The target is a DUF1878 family protein from Bacillaceae: MGTDRNETINFHLHLLLKIKEIDQYPFTKLIIEKELTQEEYRNLMQWTDCIHQEFLAQTEEGFLDVTPLLIKFVGMLHYKLEPKQTIEALKKEGYYPSLMEAFLKLPVLRNT

The starting design is a 79-residue minibinder: MSKKEKKKKKKIKKYKIYIELLKELAKKYGVKSKYLEEYDEEVEDPDELKKLLVKVLREMRKQGLKGIPESIIKLLEEQ

Modelled complex:
Amino acid sequence: MGTDRNETINFHLHLLLKIKEIDQYPFTKLIIEKELTQEEYRNLMQWTDCIHQEFLAQTEEGFLDVTPLLIKFVGMLHYKLEPKQTIEALKKEGYYPSLMEAFLKLPVLRNT
Amino acid sequence: MSKKEKKKKKKIKKYKIYIELLKELAKKYGVKSKYLEEYDEEVEDPDELKKLLVKVLREMRKQGLKGIPESIIKLLEEQ
Repeated sequence: MGTDRNETINFHLHLLLKIKEIDQYPFTKLIIEKELTQEEYRNLMQWTDCIHQEFLAQTEEGFLDVTPLLIKFVGMLHYKLEPKQTIEALKKEGYYPSLMEAFLKLPVLRNT
Repeated sequence: MSKKEKKKKKKIKKYKIYIELLKELAKKYGVKSKYLEEYDEEVEDPDELKKLLVKVLREMRKQGLKGIPESIIKLLEEQ
């Protein structure tokens, strides 16, 4: 009974993913489609916020170096998520857009 | 493709992307790693790629690169 209820909930979630309005929320869509758990989501957002704080501090100090920040971001990212797709989704949904844009400008992401 | 093989392919993709980022980091800071030189792009074993990544990360950390906290290495090993 509980397993059947979970399968029904998952089916309903996938129906909601087909609604056109979800395209305005590509990161939310990605979390649902890749089935990130609540813990995996929390870890992603916590690490991303920490990296963003480093980005802001380095920008203010005039010593911005984006490559080590991207190394951290990709290292902490769960393998369910593809790095470039996730960065693009975060930017489009408005999470840390200056940081995500800086990541996307690095040759390893732009030219691959 | 089975669920297990999809998981394996996703890990391989992440690890190969990460190796390429580490090459760029090493080039930028003038760091040399024998483990990066051993990298074979044809390897399709996620455990072999993970072992290489851990060795590279630890070596670069020892050379003073502060962008690589031990917690990232632990997260990688637990995948």

The site centres on a target helix that presents Ile71, Lys72, Val74, Gly75 and Met76, flanked by loops carrying Asp65 and Tyr79. Binder helix 1 lays Tyr18, Leu21, Leu22 and Leu25 around target Ile71, while binder helix 4 meets the side near target Trp47 and Met76. All structures and outcomes here are computed rather than measured, with each change in binding reflecting how a structure prediction model rates that variant's interface.

We begin with K11Y+S71H. Binder Lys11, in helix 1, rests against target Tyr79, and binder Ser71, in helix 4, against target Trp47. The pair is predicted to diminish binding sharply, and the starting design stays. The variant cannot be placed reliably on the target, so there are no new contacts to interpret and no way to tell which added ring is responsible.

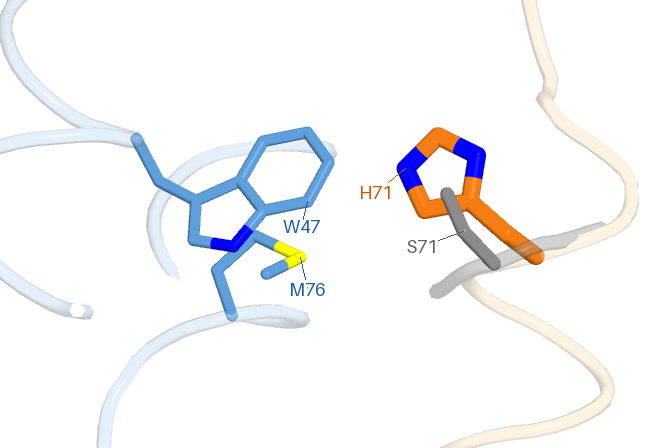
S71H beside target Trp47 and Met76, with the old side chain in gray, the new one in orange and target residues in blue. These views use one predicted model apiece and draw its polar contacts as dashes; the text counts only contacts that most of the models share.

The next design is K14Q+G67A. Binder Lys14, in helix 1, hydrogen-bonds to the backbone of target Gly75 and Leu77 and leans on Tyr79. Binder Gly67, in a loop, just grazes target Pro68, Ile71 and Lys72. The result is a large predicted loss, with no dependable model of the complex. Glutamine is shorter than lysine and uncharged, so it may miss those backbone carbonyls, although the loop could also need glycine's flexibility.

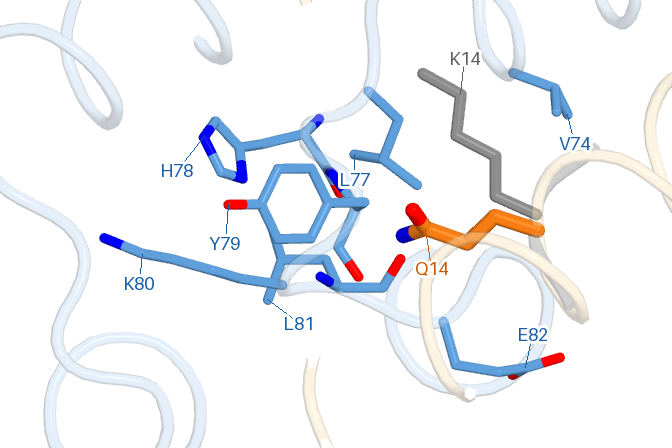
K14Q, overlaid on the earlier design's pose, near target Val74, Leu77 and Tyr79.

L75F changes a helix 4 leucine that touches target Trp47 and Met76. It is predicted to boost binding greatly, and this becomes the best design so far, with L75F carried forward. Binder Phe75 lies against target Met76, Leu77 and His78, while both it and binder Ile72 are now out of contact with target Trp47. The broad ring probably covers the end of the target helix and the adjoining loop better than leucine can.

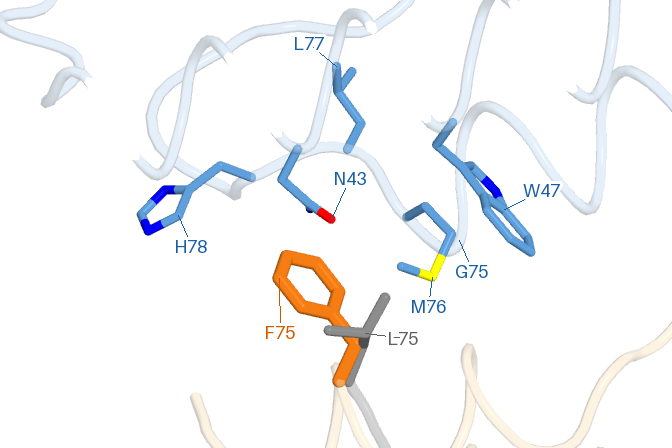
L75F among target Trp47, Met76, Leu77 and His78.

Now consider L25Q+Q79Y. Binder Leu25, in helix 1, sits on target Pro68 and Ile71, and binder Gln79, at the chain's end, meets target Tyr79. This design is a far poorer predicted binder than the best so far. Gln25 keeps only target Ile71, and the binder's new tyrosine still meets target Tyr79. Placing a polar amide on a nonpolar patch is a plausible cost, but neither substitution is tested alone.

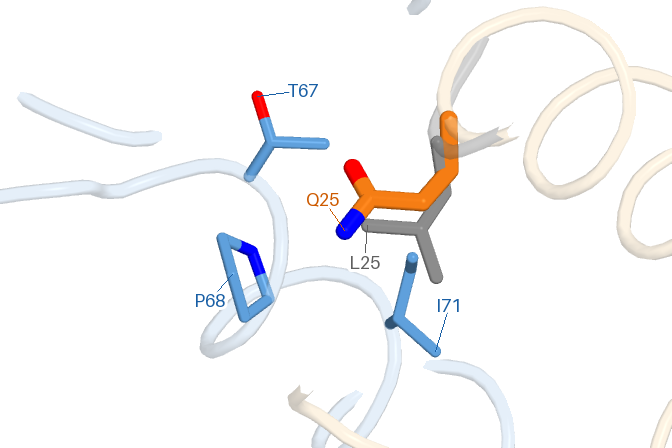
L25Q next to target Thr67, Pro68 and Ile71.

In K28G+P69Q, the residues replaced are binder Lys28, which forms a salt bridge from helix 1 to target Asp65, and binder Pro69, a loop residue touching target Trp47 and Lys72. Together the substitutions are expected to hurt badly, and the binder's placement becomes uncertain. Glycine cannot make the salt bridge and tends to weaken helices, while removing proline may loosen the loop. Either could account for the result.

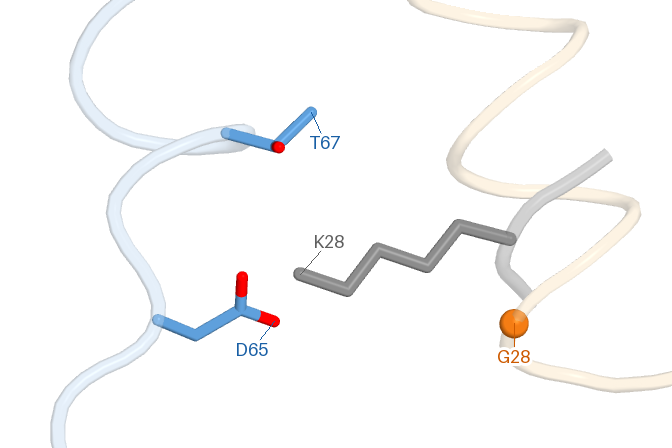
K28G near target Asp65 and Thr67.

I72F alters a helix 4 isoleucine that lies across target Lys72, Gly75 and Met76. The design underperforms the best so far by a wide margin in silico. No trustworthy arrangement of the complex emerges, so we can only suppose that the larger, rigid ring fits poorly among its present neighbours.

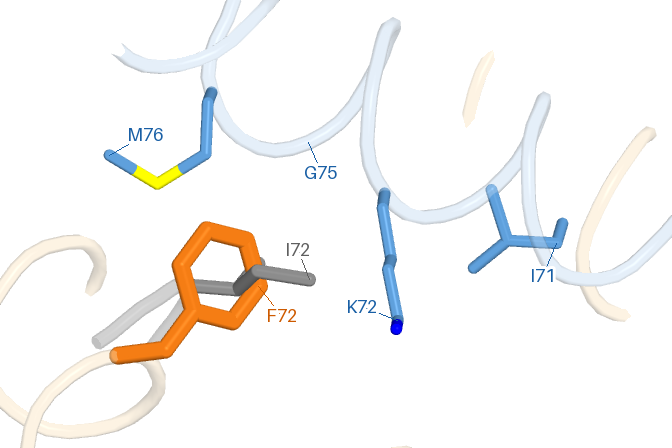
I72F, overlaid on the earlier design's pose, with target Ile71, Lys72, Gly75 and Met76.

K11M+K14Q replaces two helix 1 lysines. Both touch target Tyr79, and binder Lys14 also hydrogen-bonds to the backbone of target Gly75 and Leu77. A large predicted loss follows, again without a reliable docking. Both designs containing K14Q fare badly, which suggests that Lys14 matters, though each carries another substitution that could be to blame.

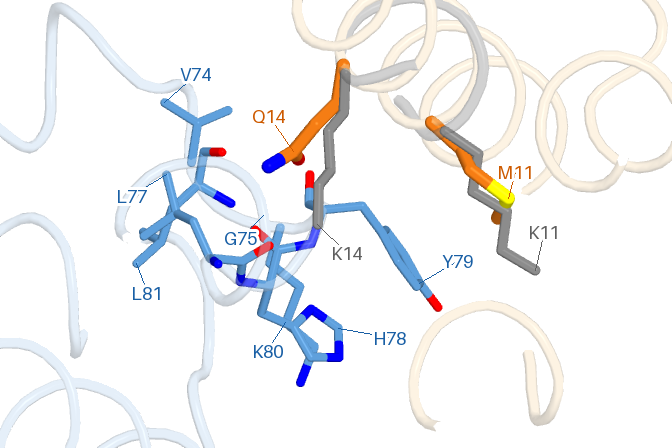
K11M+K14Q, overlaid on the earlier design's pose, near target Gly75, Leu77 and Tyr79.

Take L25R+P69Y next. Binder Leu25 covers target Pro68 and Ile71, and binder Pro69 contacts target Trp47 and Lys72. The combination is predicted to diminish binding severely, and its contacts cannot be read with confidence. Arginine would bring a charge to the nonpolar patch where glutamine was tried, so both designs are consistent with a preference for a hydrophobic residue at binder position 25. The loop substitution might nevertheless be enough on its own.

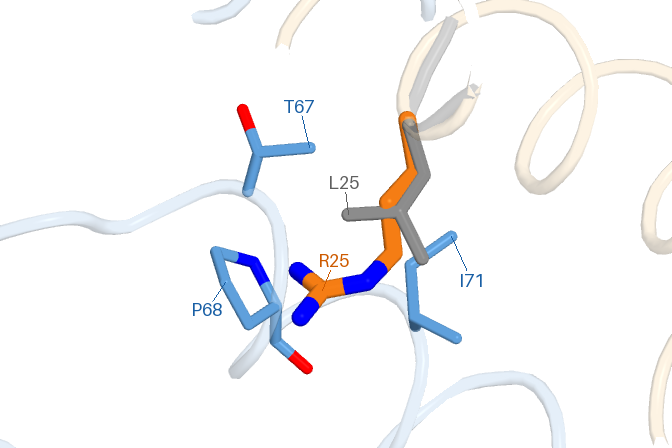
L25R, overlaid on the earlier design's pose, beside target Thr67, Pro68 and Ile71.

Q79I exchanges the binder's terminal glutamine, which rests on target Tyr79, for a branched hydrophobic residue. The variant is a much poorer predicted binder and has no well-defined position on the target. An amide may suit this edge because it can hydrogen-bond to water or nearby backbone, but the contacts do not explain so large an effect.

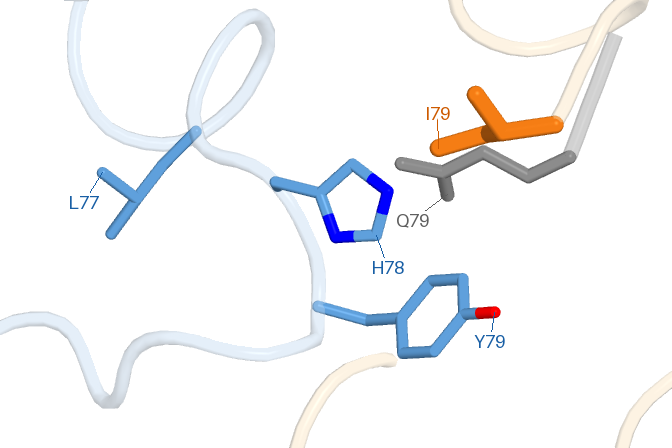
Q79I, overlaid on the earlier design's pose, with target Leu77, His78 and Tyr79.

F75H puts a different ring where binder Phe75 meets target Met76, Leu77 and His78. It is expected to hurt considerably. His75 touches target Met76 and hydrogen-bonds to its backbone, but loses Leu77 and His78; elsewhere, binder Glu20 picks up target Val108. The new hydrogen bond apparently does not repay the packing lost with a smaller, more polar ring.

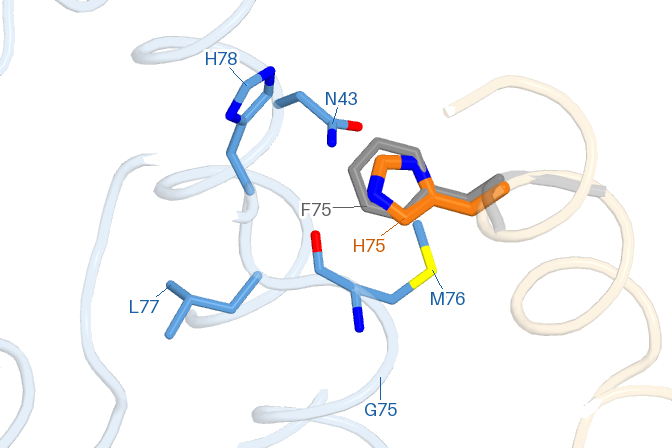
F75H among target Gly75, Met76, Leu77 and His78.

P69Y now appears alone, replacing the loop proline that touches target Trp47 and Lys72. The predicted loss is large, and the complex is too uncertain to inspect. Proline restricts the backbone and may set up the approach to helix 4, an idea that fits the glutamine variant as well. Since P69Y suffices for a loss, the earlier pairing tells us little about L25R itself.

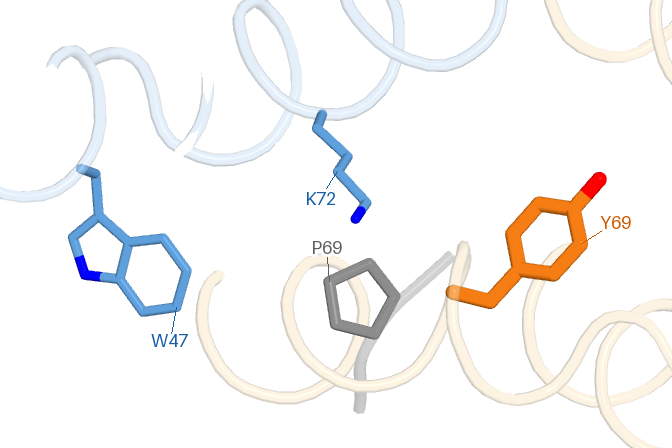
P69Y beside target Trp47 and Lys72.

S71E lengthens a helix 4 serine that, in the best design so far, only brushes target Trp47 and Met76. Predicted binding is essentially unchanged, and the substitution is not kept. Binder Glu71 makes fuller contact with both target residues. Perhaps the added packing is offset by the cost of holding a carboxylate against nonpolar side chains.

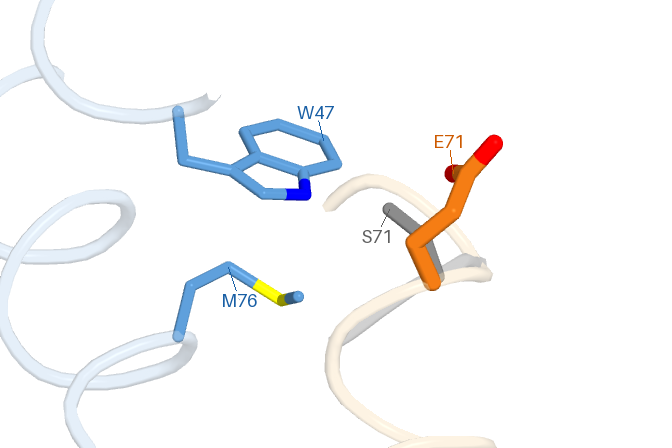
S71E next to target Trp47 and Met76.

L22F+F75Q involves both contacting helices: binder Leu22 sits on target Ile71, and binder Phe75 on target Met76, Leu77 and His78. In silico, the design greatly underperforms the best so far and yields no credible binding geometry. Giving up the aromatic surface at position 75 is a likely cause, though a ring at position 22 might also crowd target Ile71.

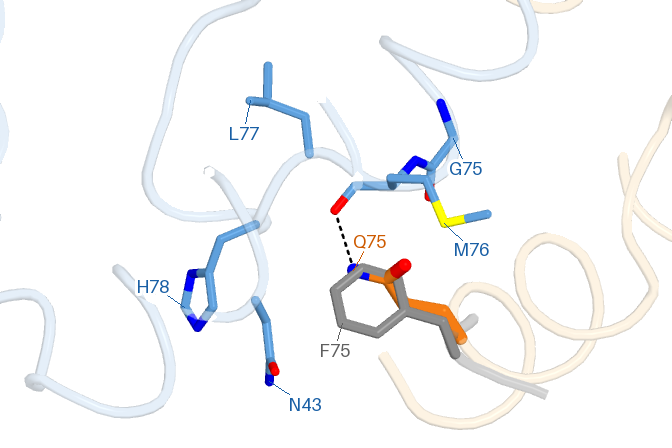
F75Q near target Met76, Leu77 and His78.

F75N places a short amide at the same binder position, where phenylalanine spans target Met76 through His78. This is predicted to diminish binding strongly. Asn75 retains target Met76 and hydrogen-bonds to the backbone of target Gly75, while binder Lys14 loses its own bond to that residue and binder Gln79 leaves target Tyr79. As with histidine, a polar contact seems a poor replacement for broad nonpolar coverage.

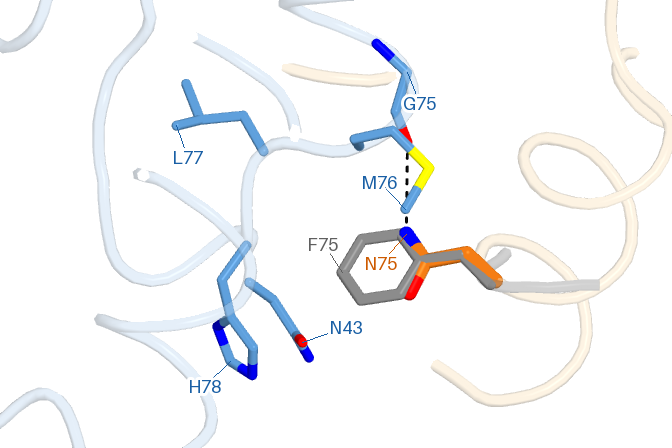
F75N among target Gly75, Met76, Leu77 and His78.

L21I+F75L changes the branching of a helix 1 leucine that touches target Ile71, Val74 and Val108, and restores leucine where binder Phe75 meets target Met76, Leu77 and His78. The outcome is a large predicted loss, with the binder's position unresolved. Undoing the earlier gain from L75F could explain this, so the effect of L21I remains unknown.

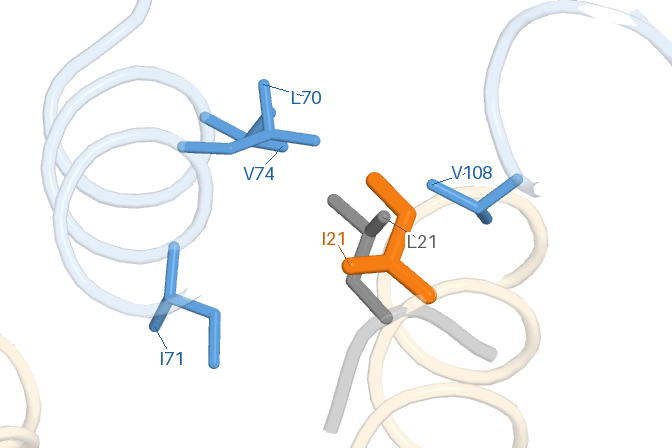
L21I with target Leu70, Ile71, Val74 and Val108.

Y18L+I72F changes two residues that approach target Gly75 from different helices. Binder Tyr18 lies on target Ile71, Val74 and Gly75 and hydrogen-bonds to the Ile71 backbone; binder Ile72 touches target Lys72, Gly75 and Met76. The pair is predicted to boost binding, and both substitutions join L75F in the best design so far.

Leu18 keeps the tyrosine's packing partners without the hydrogen bond, and Phe72 adds target Ile71. Binder Lys14 trades packing against target Tyr79 for Val74 and Gly75, and binder Lys10 comes near target Lys34. Binder Leu21 and Pro69 let go of target Val74 and Trp47, respectively. Recall that I72F alone gives a large predicted loss. The smaller residue at position 18 probably makes room for the ring, although we do not know how Y18L would fare alone.

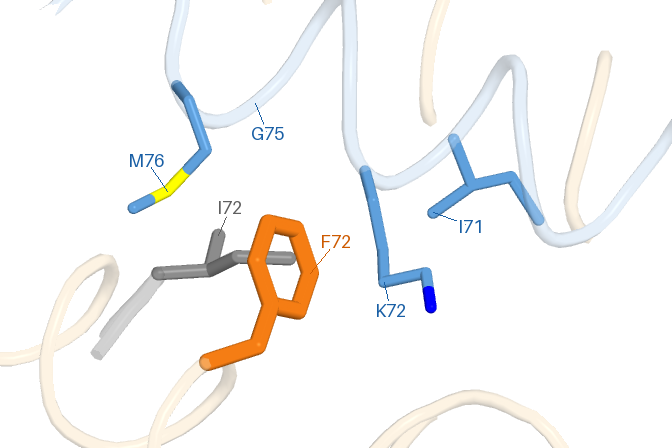
I72F against target Ile71, Lys72, Gly75 and Met76.

K10M removes the charge from a helix 1 lysine that touches target Tyr79 and sits close to the similarly charged target Lys34. The design is about level with the best so far in silico and is not carried forward. Met10 contacts target Tyr79 and Glu82, while binder Gln79 loses a hydrogen bond to the backbone of target Gly75. The repulsion may be weak to begin with, or its relief may be cancelled by that loss.

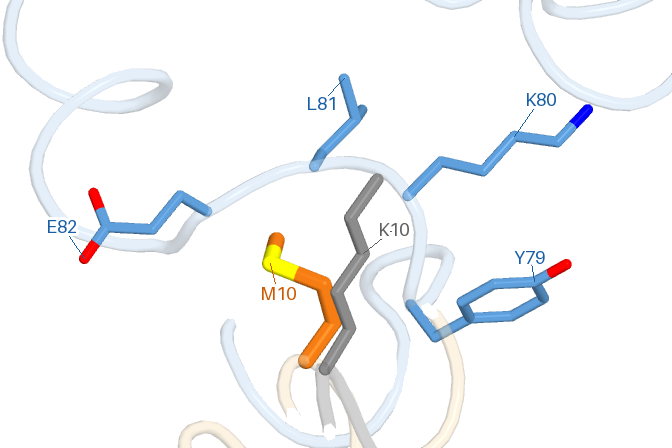
K10M near target Tyr79, Lys80, Leu81 and Glu82.

K13E+L21A lies entirely in helix 1. Binder Lys13 forms a salt bridge with target Glu82, and binder Leu21 now touches target Leu70, Ile71 and Val108. Predicted binding hardly moves, and neither substitution is kept. Yet Glu13 faces a like charge in target Glu82, Ala21 reaches only target Ile71, and binder Glu20 loses target Val108. The contacts do not explain this tolerance; the lost interactions may simply contribute little.

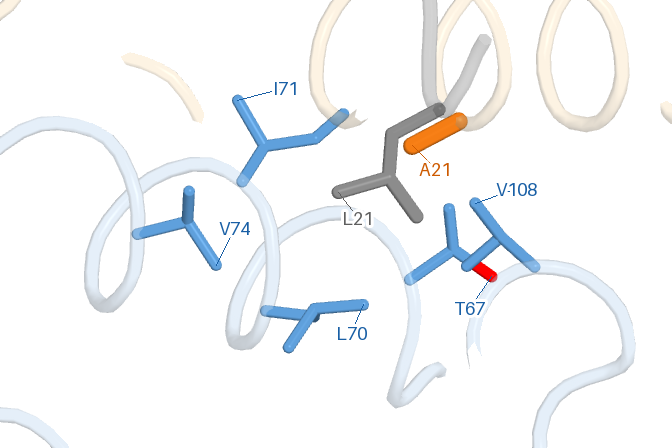
L21A with target Leu70, Ile71, Val74 and Val108.

L21A+F72R shortens the same leucine, which contacts target Leu70, Ile71 and Val108, and replaces binder Phe72, which covers target Ile71, Lys72, Gly75 and Met76. This design is expected to hurt binding greatly. Ala21 again keeps only target Ile71, and Arg72 leaves the ring's patch for target Trp47. Binder Ile68 loses target Pro68, and binder Gln79 its bond to target Gly75. Because L21A is tolerated alongside K13E, F72R is the likelier cause, plausibly because a positive charge suits neither the nonpolar patch nor target Lys72.

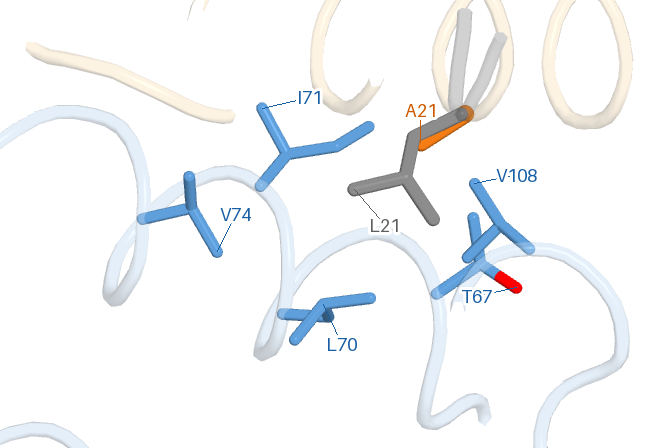
L21A beside target Thr67, Leu70, Ile71, Val74 and Val108.

The best design overall carries Y18L+I72F+L75F and is a far better predicted binder than the start: MSKKEKKKKKKIKKYKILIELLKELAKKYGVKSKYLEEYDEEVEDPDELKKLLVKVLREMRKQGLKGIPESFIKFLEEQ

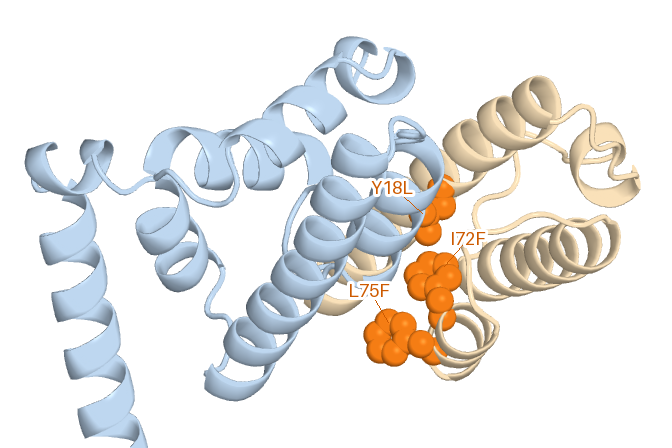
The whole final complex, with the target in pale blue, the binder in pale orange and the side chains from Y18L+I72F+L75F as orange spheres.

What does this target want? The predictions favor hydrophobic coverage of its helix from Ile71 to Met76, including the surface left open at Gly75. The clearest preference is for phenylalanine at binder position 75, which rests on target Met76 in the final complex; leucine, histidine and asparagine all do much worse in silico. Phenylalanine is also favored at binder position 72 when position 18 is leucine rather than tyrosine, so these two are best chosen together. Binder Leu22 and Leu25 extend the nonpolar face, though their individual contributions are not isolated.

Around that core, the favored design keeps binder Lys14 bonded to the backbone of target Gly75 and Leu77, and binder Lys28 and Tyr29 paired with target Asp65. Support for the lysines comes only from combined substitutions, and Tyr29 is untested. Single substitutions argue more directly for retaining binder Pro69 and Gln79, whereas binder positions 10, 13, 21 and 71 tolerate at least some change. The predictions advise against polar replacements for either phenylalanine, against large rings at both 18 and 72, and against trading the broad packing at position 75 for a hydrogen bond.